The target was a bacterial rhodanese domain-containing protein, possibly just one domain of it: MTQIGIIDANDFVSVLKENSNLNILDIRTAIEFENLSLDYPVTHTPLHEINVKEHPKTDKETYILCKAGPRAFKLAEALATNGHENLIVIDGGMISCKSCGAAVKESNTPAPMEEIMQAVQSSFQKFMMDNS

The binder started as this 93-residue minibinder: NEKKIKKILKKLYKEFKKLLKEIDDFAYEFVKLIDNLDEYVDKYLKNNDDDDDDLDDDDIDEIRKKFRRKFTPILFKIYDKKMEEEKEEEEEQ

Let's begin with the site. The target offered a largely nonpolar patch of Pro70, Phe73, Val120, Phe124 and Met128, bordered by Gln121 and by charged residues such as Asp8, Lys67, Arg71, Lys74 and Asp91. The binder met it with its second and third helices. Every structure and outcome here was computed rather than measured, so treat effects on binding as informed guesses. Each variant was built on the running best, initially the starting design, and compared with it.

If tested, E29D+I34E should come out far behind the running best. The binder's Ile34 had rested on the target's Pro70, while its Glu29 had no lasting contact. The variant could not be placed on the target with confidence. A carboxylate is a poor partner for a nonpolar proline ring, which made I34E the likelier cause, though the edits were not separated.

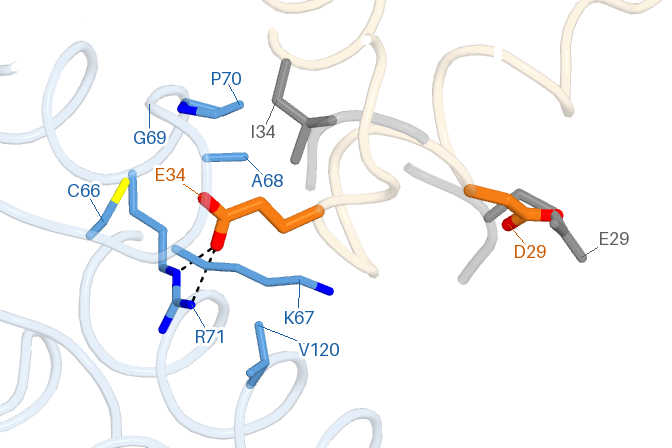
I34E and E29D are shown with target residues including Pro70, Arg71 and Val120, with old side chains in gray, new ones in orange and the target's residues in blue. Only one of the repeated predictions is pictured each time, with dashes for its possible hydrogen bonds; the discussion ignores those that don't recur across predictions.

Computed against the running best, L33F+D52Y+I74K was positive for binding. None of these binder positions held a steady contact with the target, before or after. Elsewhere, the binder's Pro73 settled on the target's Phe73, and its Arg69 packed against Asp91 while giving up a salt bridge to Asp8. The binder also lost Phe30's packing on Phe124 and Glu39's salt bridge to Lys67. These contacts did not explain the gain, which may have been indirect. All three edits were carried forward in the new running best.

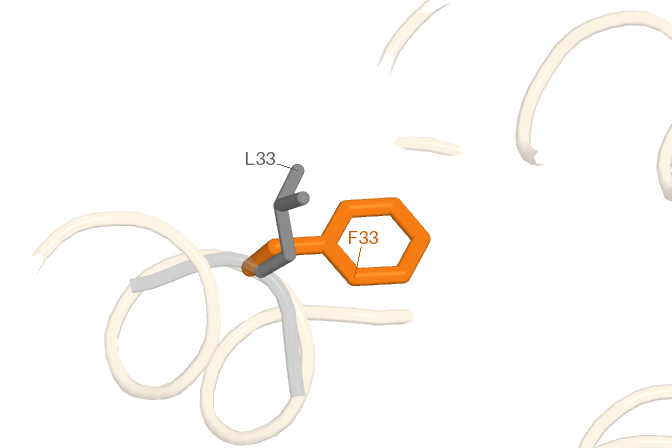
L33F is shown with no target residue near enough to be drawn.

Once I34Y+D35Q+T72W was introduced, the predicted interaction weakened sharply. The binder's Ile34 and Thr72 had both lain against the target's Pro70, with Thr72 also touching Phe73, and its Asp35 had formed a salt bridge with Arg71. No reliable pose emerged. Two bulky rings may have crowded the proline, and glutamine gave up the charge that paired with the arginine.

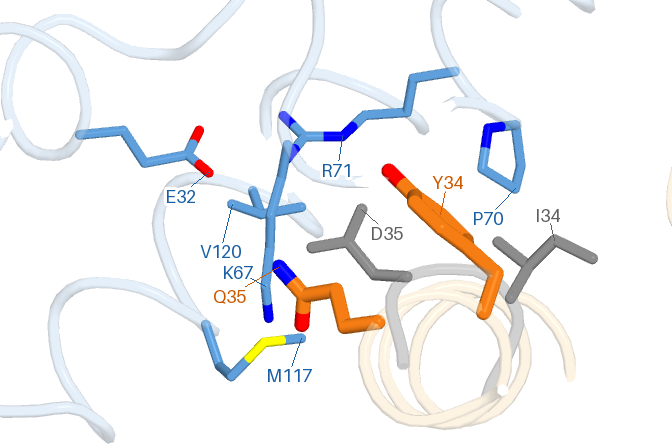
D35Q and I34Y are laid onto the earlier design's pose, near the target's Glu32, Lys67, Pro70 and Arg71.

As for R68M+Y79L, it was predicted to bind the target much more loosely. The binder's Arg68 had paired with the target's Asp91, and its Tyr79 had covered Phe124 and Met128. Methionine cannot make that salt bridge, and leucine offers less reach than an aromatic ring. Either change could have accounted for the lack of a trustworthy complex.

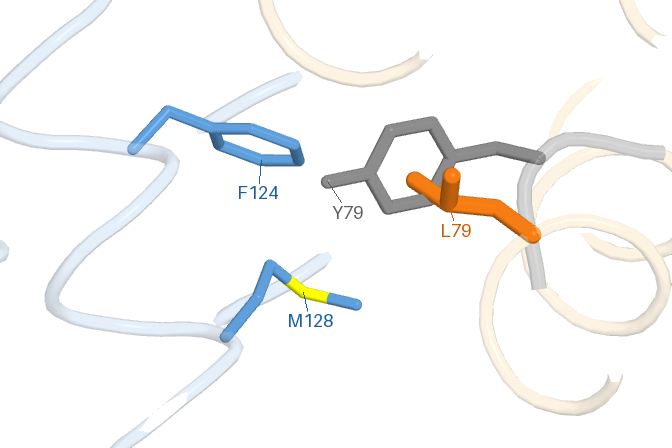
Y79L is shown beside the target's Phe124 and Met128.

I34R+N36S made the binder far worse at binding, according to the prediction. Its Ile34 had packed on the target's Pro70 and its Asn36 had hydrogen-bonded to Lys67, and the variant found no dependable placement. A charge of either sign at position 34 had now accompanied a large loss, suggesting a need for a nonpolar side chain there, although the shorter serine may also have contributed.

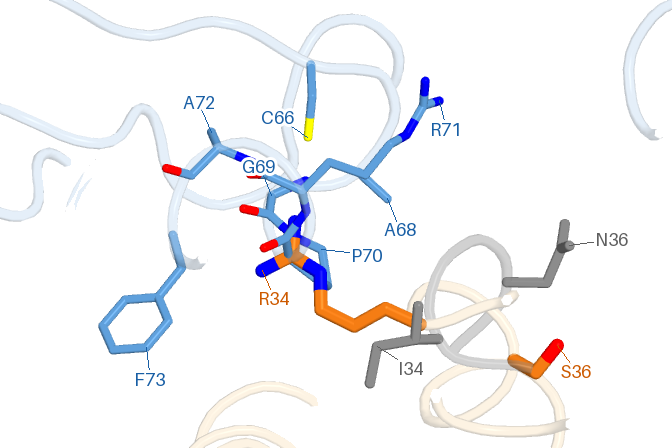
I34R and N36S are overlaid on the earlier design's pose, near the target's Ala68, Pro70, Arg71 and Phe73.

R69Q+P73N made predicted binding weaker. The binder's Arg69 had packed on the target's Ile6 and Asp91 and formed a salt bridge with the latter, whereas Gln69 offered Asp91 a neutral hydrogen bond. The binder's Pro73 had sat on the target's Phe73, but Asn73 only grazed Glu77. Both edits gave up packing, so this variant alone could not apportion the loss.

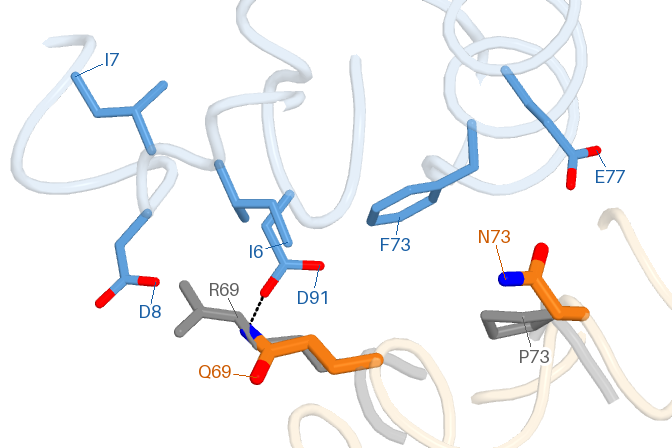
R69Q and P73N are shown with the target's Ile6, Asp8, Phe73, Glu77 and Asp91.

Put to the test, R69Q+T72I would be expected to finish ahead of the running best. The binder's Gln69 again traded the salt bridge for a hydrogen bond to the target's Asp91. Its Ile72 touched Pro70 and Phe73, as threonine had, but presumably suited those rings better, being larger and wholly nonpolar. The binder's Arg68 also gained packing on Gly92, while its Asp80 came near the like-charged Glu77. Since R69Q appeared in both this variant and the previous one, its partner edits probably made the difference. R69Q+T72I was carried forward in the new running best.

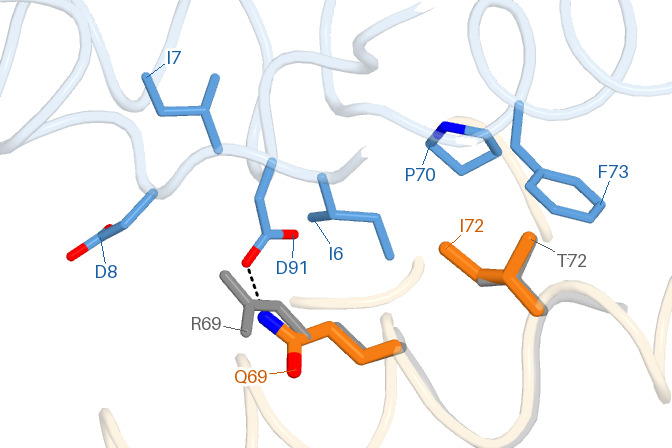
R69Q and T72I are shown with the target's Ile6, Pro70, Phe73 and Asp91.

Set against that running best, N36Y+Q69R+I72V computed as strongly negative for binding. The binder's Tyr36 packed on the target's Lys67 and Met117 in place of asparagine's hydrogen bond, and its Asp35 lost a salt bridge it had been making with Lys67. The smaller Val72 kept Pro70 but no longer reached Phe73. A restored salt bridge from Arg69 to Asp91, and new backbone hydrogen bonds from the binder's second helix to Gln121, apparently did not compensate.

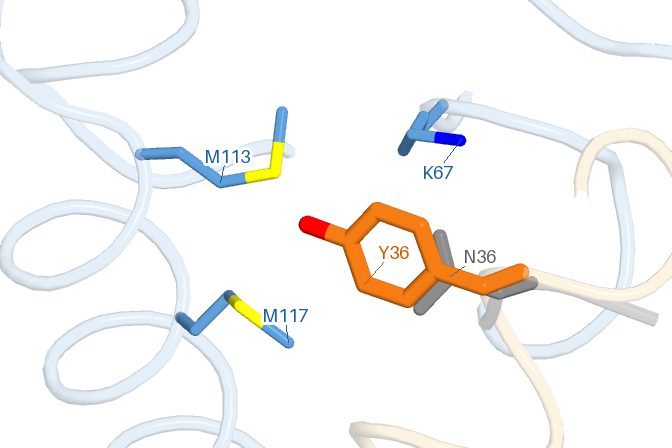
N36Y is shown with the target's Lys67, Met113 and Met117.

With F76L+D80E in place, the modelled interaction weakened greatly. The binder's Phe76 had spanned the target's Pro70, Phe73, Lys74 and Phe124, whereas Leu76 reached only Phe124. Its Glu80 preserved the salt bridge that Asp80 made with the target's Lys74 and added packing on Met128. That pointed to the missing ring as the probable cause, since leucine is nonpolar too but covers less surface.

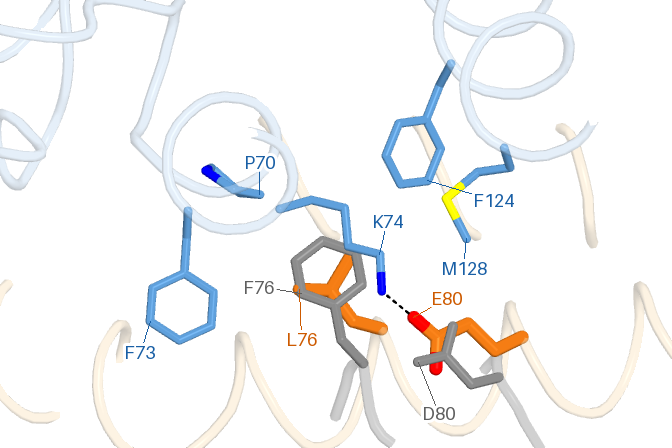
F76L and D80E are shown with the target's Pro70, Phe73, Lys74, Phe124 and Met128.

Turning to Y28F+V31M+K65L, the prediction was for much looser binding. The binder's Phe28 stayed on the target's Gln121, as tyrosine had. Its Met31 kept Phe124 but exchanged valine's contacts with Val120 and Gln121 for one with Arg71. Leu65 merely brushed Asp8 and Asp91, where Lys65 had formed a salt bridge with Asp8, and the binder's Gln69 lost its hydrogen bond to Asp91. Stripping polar partners from those acids plausibly hurt.

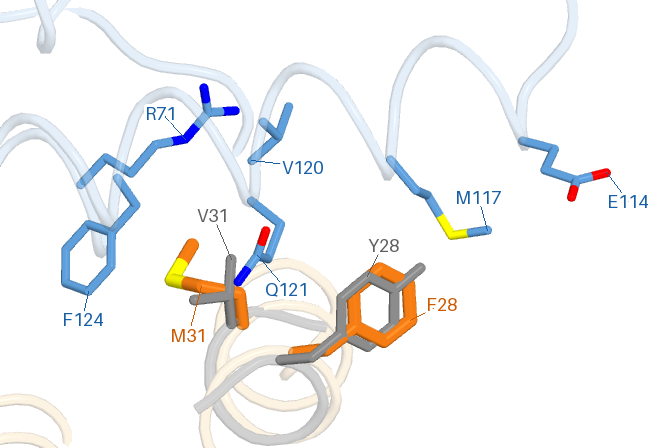
V31M and Y28F are shown with the target's Arg71, Val120, Gln121 and Phe124.

Y28F+P73M left the binder worse at binding in the prediction. Its Phe28 added the target's Met117 and Gln118 to the contact with Gln121, but its Met73 lay on Glu77 instead of Phe73. The binder's Phe76 also slipped off Phe73, its Arg68 left Gly92, and its Asp80 lost the salt bridge to the target's Lys74. As with asparagine earlier, replacing the proline coincided with lost packing on Phe73, hinting that its compact ring fitted best.

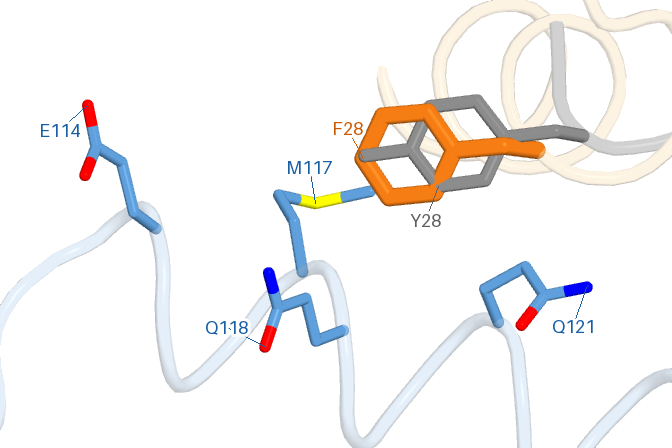
Y28F is shown with the target's Glu114, Met117, Gln118 and Gln121.

Q69K+D80W made computed binding far weaker. The binder's Gln69 had hydrogen-bonded to the target's Asp91, its Asp80 had paired with the target's Lys74, and the variant had no convincing pose. Lysine could in principle pair with Asp91, as arginine had, so suspicion fell more on putting a bulky, neutral tryptophan in place of the acid.

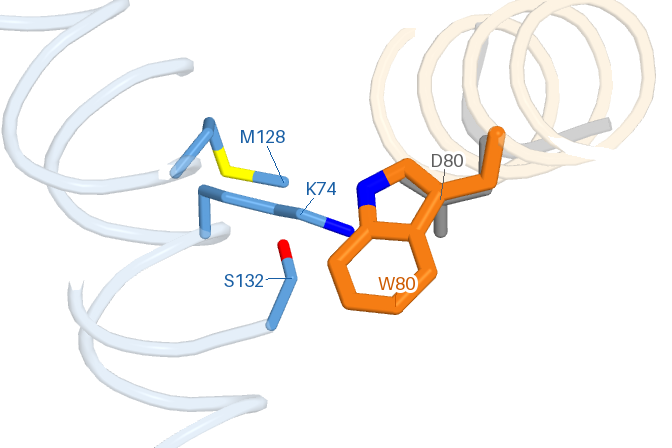
D80W is laid onto the earlier design's pose, beside the target's Lys74, Met128 and Ser132.

If Y28R+Q69M were tested, it should come out about level with the running best. Where the binder's Tyr28 had simply packed on the target's Gln121, Arg28 both packed against and hydrogen-bonded to Gln121 and Gln125. Its Met69 gave up the hydrogen bond to Asp91 and rested on Ile6. Either both positions were tolerant or a gain offset a loss, and the running best stayed as it was.

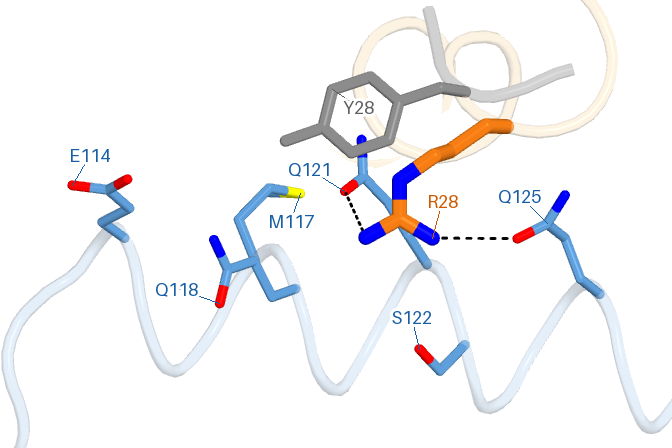
Y28R is shown with target residues including Gln118, Gln121 and Gln125.

Computed against the running best, Y28F+V31D+Y79H was heavily negative for binding. The binder's Tyr28 had touched the target's Gln121, its Val31 had nestled among Val120, Gln121 and Phe124, and its Tyr79 had lain on Phe124 and Met128. No credible complex formed. Burying an aspartate in valine's place was probably costly, and the smaller, more polar histidine may have added to that.

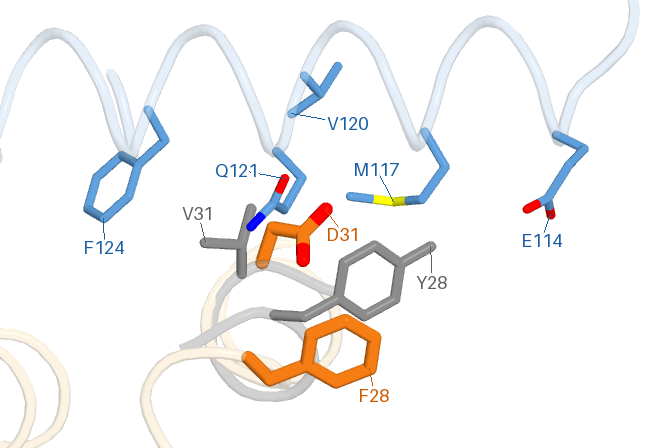
V31D and Y28F are overlaid on the earlier design's pose, near the target's Met117, Val120, Gln121 and Phe124.

Once Y28M+E29D+N36G went in, the predicted interaction weakened considerably. At binder position 28, packing on the target's Gln121 gave way to a backbone hydrogen bond, and the binder's Asp29 scarcely touched that same glutamine. Gly36, having no side chain, lost asparagine's hydrogen bond to Lys67, and the binder's Asp35 went from a salt bridge with that lysine to simple packing. The binder's Gln69 and Pro73 also lost hold of Asp91 and Phe73, so the damage seemed to spread across both helices.

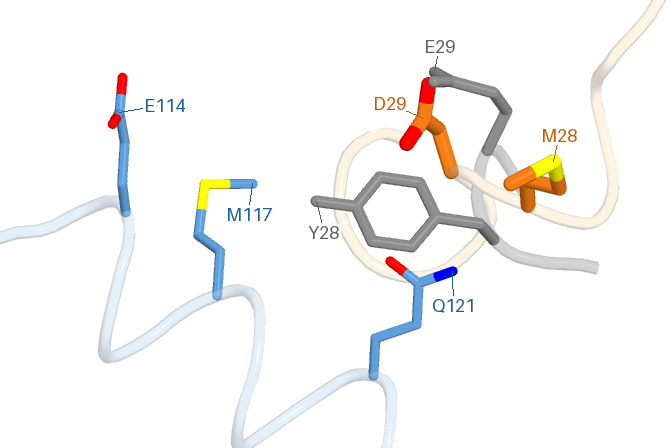
Y28M and E29D are shown with the target's Glu114, Met117 and Gln121.

As for V31M+F76W, it was predicted to bind about as tightly as the running best. The binder's Met31 kept the target's Gln121 and Phe124, swapping Val120 for Arg71. Its Trp76 lost Phe73 but still covered Pro70, Lys74 and Phe124, and added a hydrogen bond to the backbone of Pro70. Elsewhere, the binder's Asp35 let go of Lys67 and its Tyr79 of Met128. A large aromatic at 76 therefore seemed acceptable, at least alongside methionine at 31, but the edits were not kept.

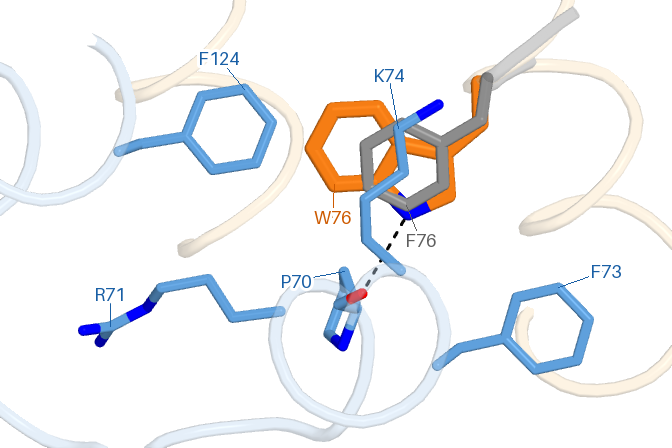
F76W is shown with the target's Pro70, Arg71, Phe73, Lys74 and Phe124.

I34T+F76W+Y79F made the binder much worse at binding, as modelled. Its Trp76 made the same contacts as in the previous variant, which directed suspicion toward the other edits. Thr34 still touched the target's Pro70, though with a smaller, more polar side chain than isoleucine, and Phe79 kept Phe124 but not Met128. The binder's Val31 left Gln121, and its Asp35 and Asn36 lost their polar bonds to Lys67, perhaps because the second helix sat differently.

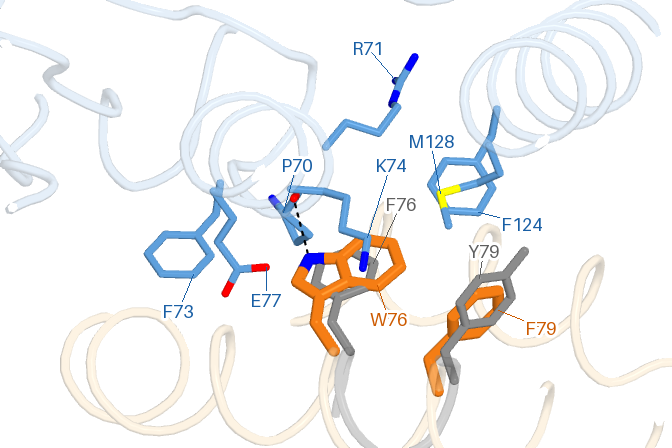
F76W and Y79F are shown with target residues including Pro70, Lys74, Phe124 and Met128.

D35A+D80S made predicted binding far weaker. The binder's Asp35 had formed salt bridges with the target's Lys67 and Arg71, and its Asp80 with the target's Lys74. Each also sat near a target acid, Glu32 and Glu77 respectively, yet removing both charges left no well-defined pose. Together, the attractions apparently mattered more than the repulsions.

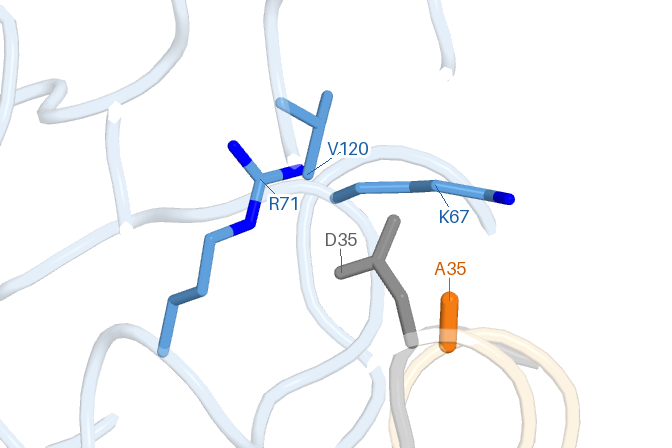
D35A is laid onto the earlier design's pose, near the target's Lys67, Arg71 and Val120.

The best design overall carried L33F+D52Y+I74K+R69Q+T72I. It was predicted to bind far better than the start, with a confidently modelled interface, and its sequence was: NEKKIKKILKKLYKEFKKLLKEIDDFAYEFVKFIDNLDEYVDKYLKNNDDDYDDLDDDDIDEIRKKFRQKFIPKLFKIYDKKMEEEKEEEEEQ

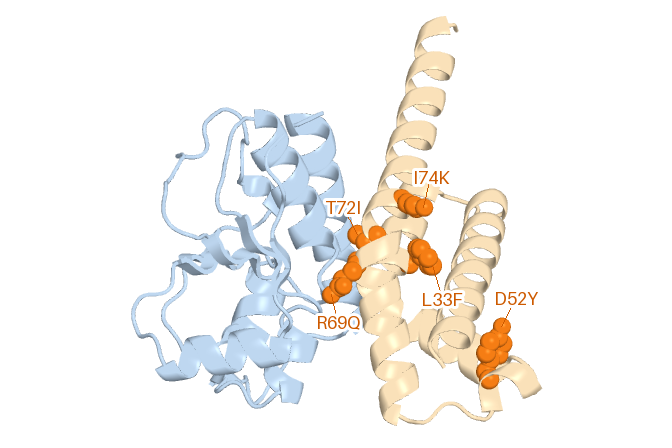
The whole final complex is shown with the target in pale blue, the binder in pale orange and the side chains that differ from the start as orange spheres.

So what did this target want? Edits always came in groups, so the lessons for single positions remained inferences. The predictions favored a nonpolar center on the binder: valine or perhaps methionine at 31 against the target's Phe124, isoleucine at 34 on Pro70, isoleucine at 72 across Pro70 and Phe73, and proline at 73 on Phe73. They favored a large aromatic at 76, bridging Pro70 and Phe124, and tyrosine at 79 over Phe124 and Met128.

Around that center, they favored complementary polar groups: Asp35 and Asn36 facing the target's Lys67, with Asp35 also reaching Arg71, an acid at 80 facing Lys74, and Lys65 and Arg68 facing Asp8 and Asp91. Binder positions 28 and 69 appeared more flexible, with glutamine at 69 sufficient for Asp91. What the predictions argued against was putting charges at 31 or 34, crowding Pro70 with rings at 34 and 72, shrinking the side chains at 76 or 79, and removing the surrounding salt bridges wholesale.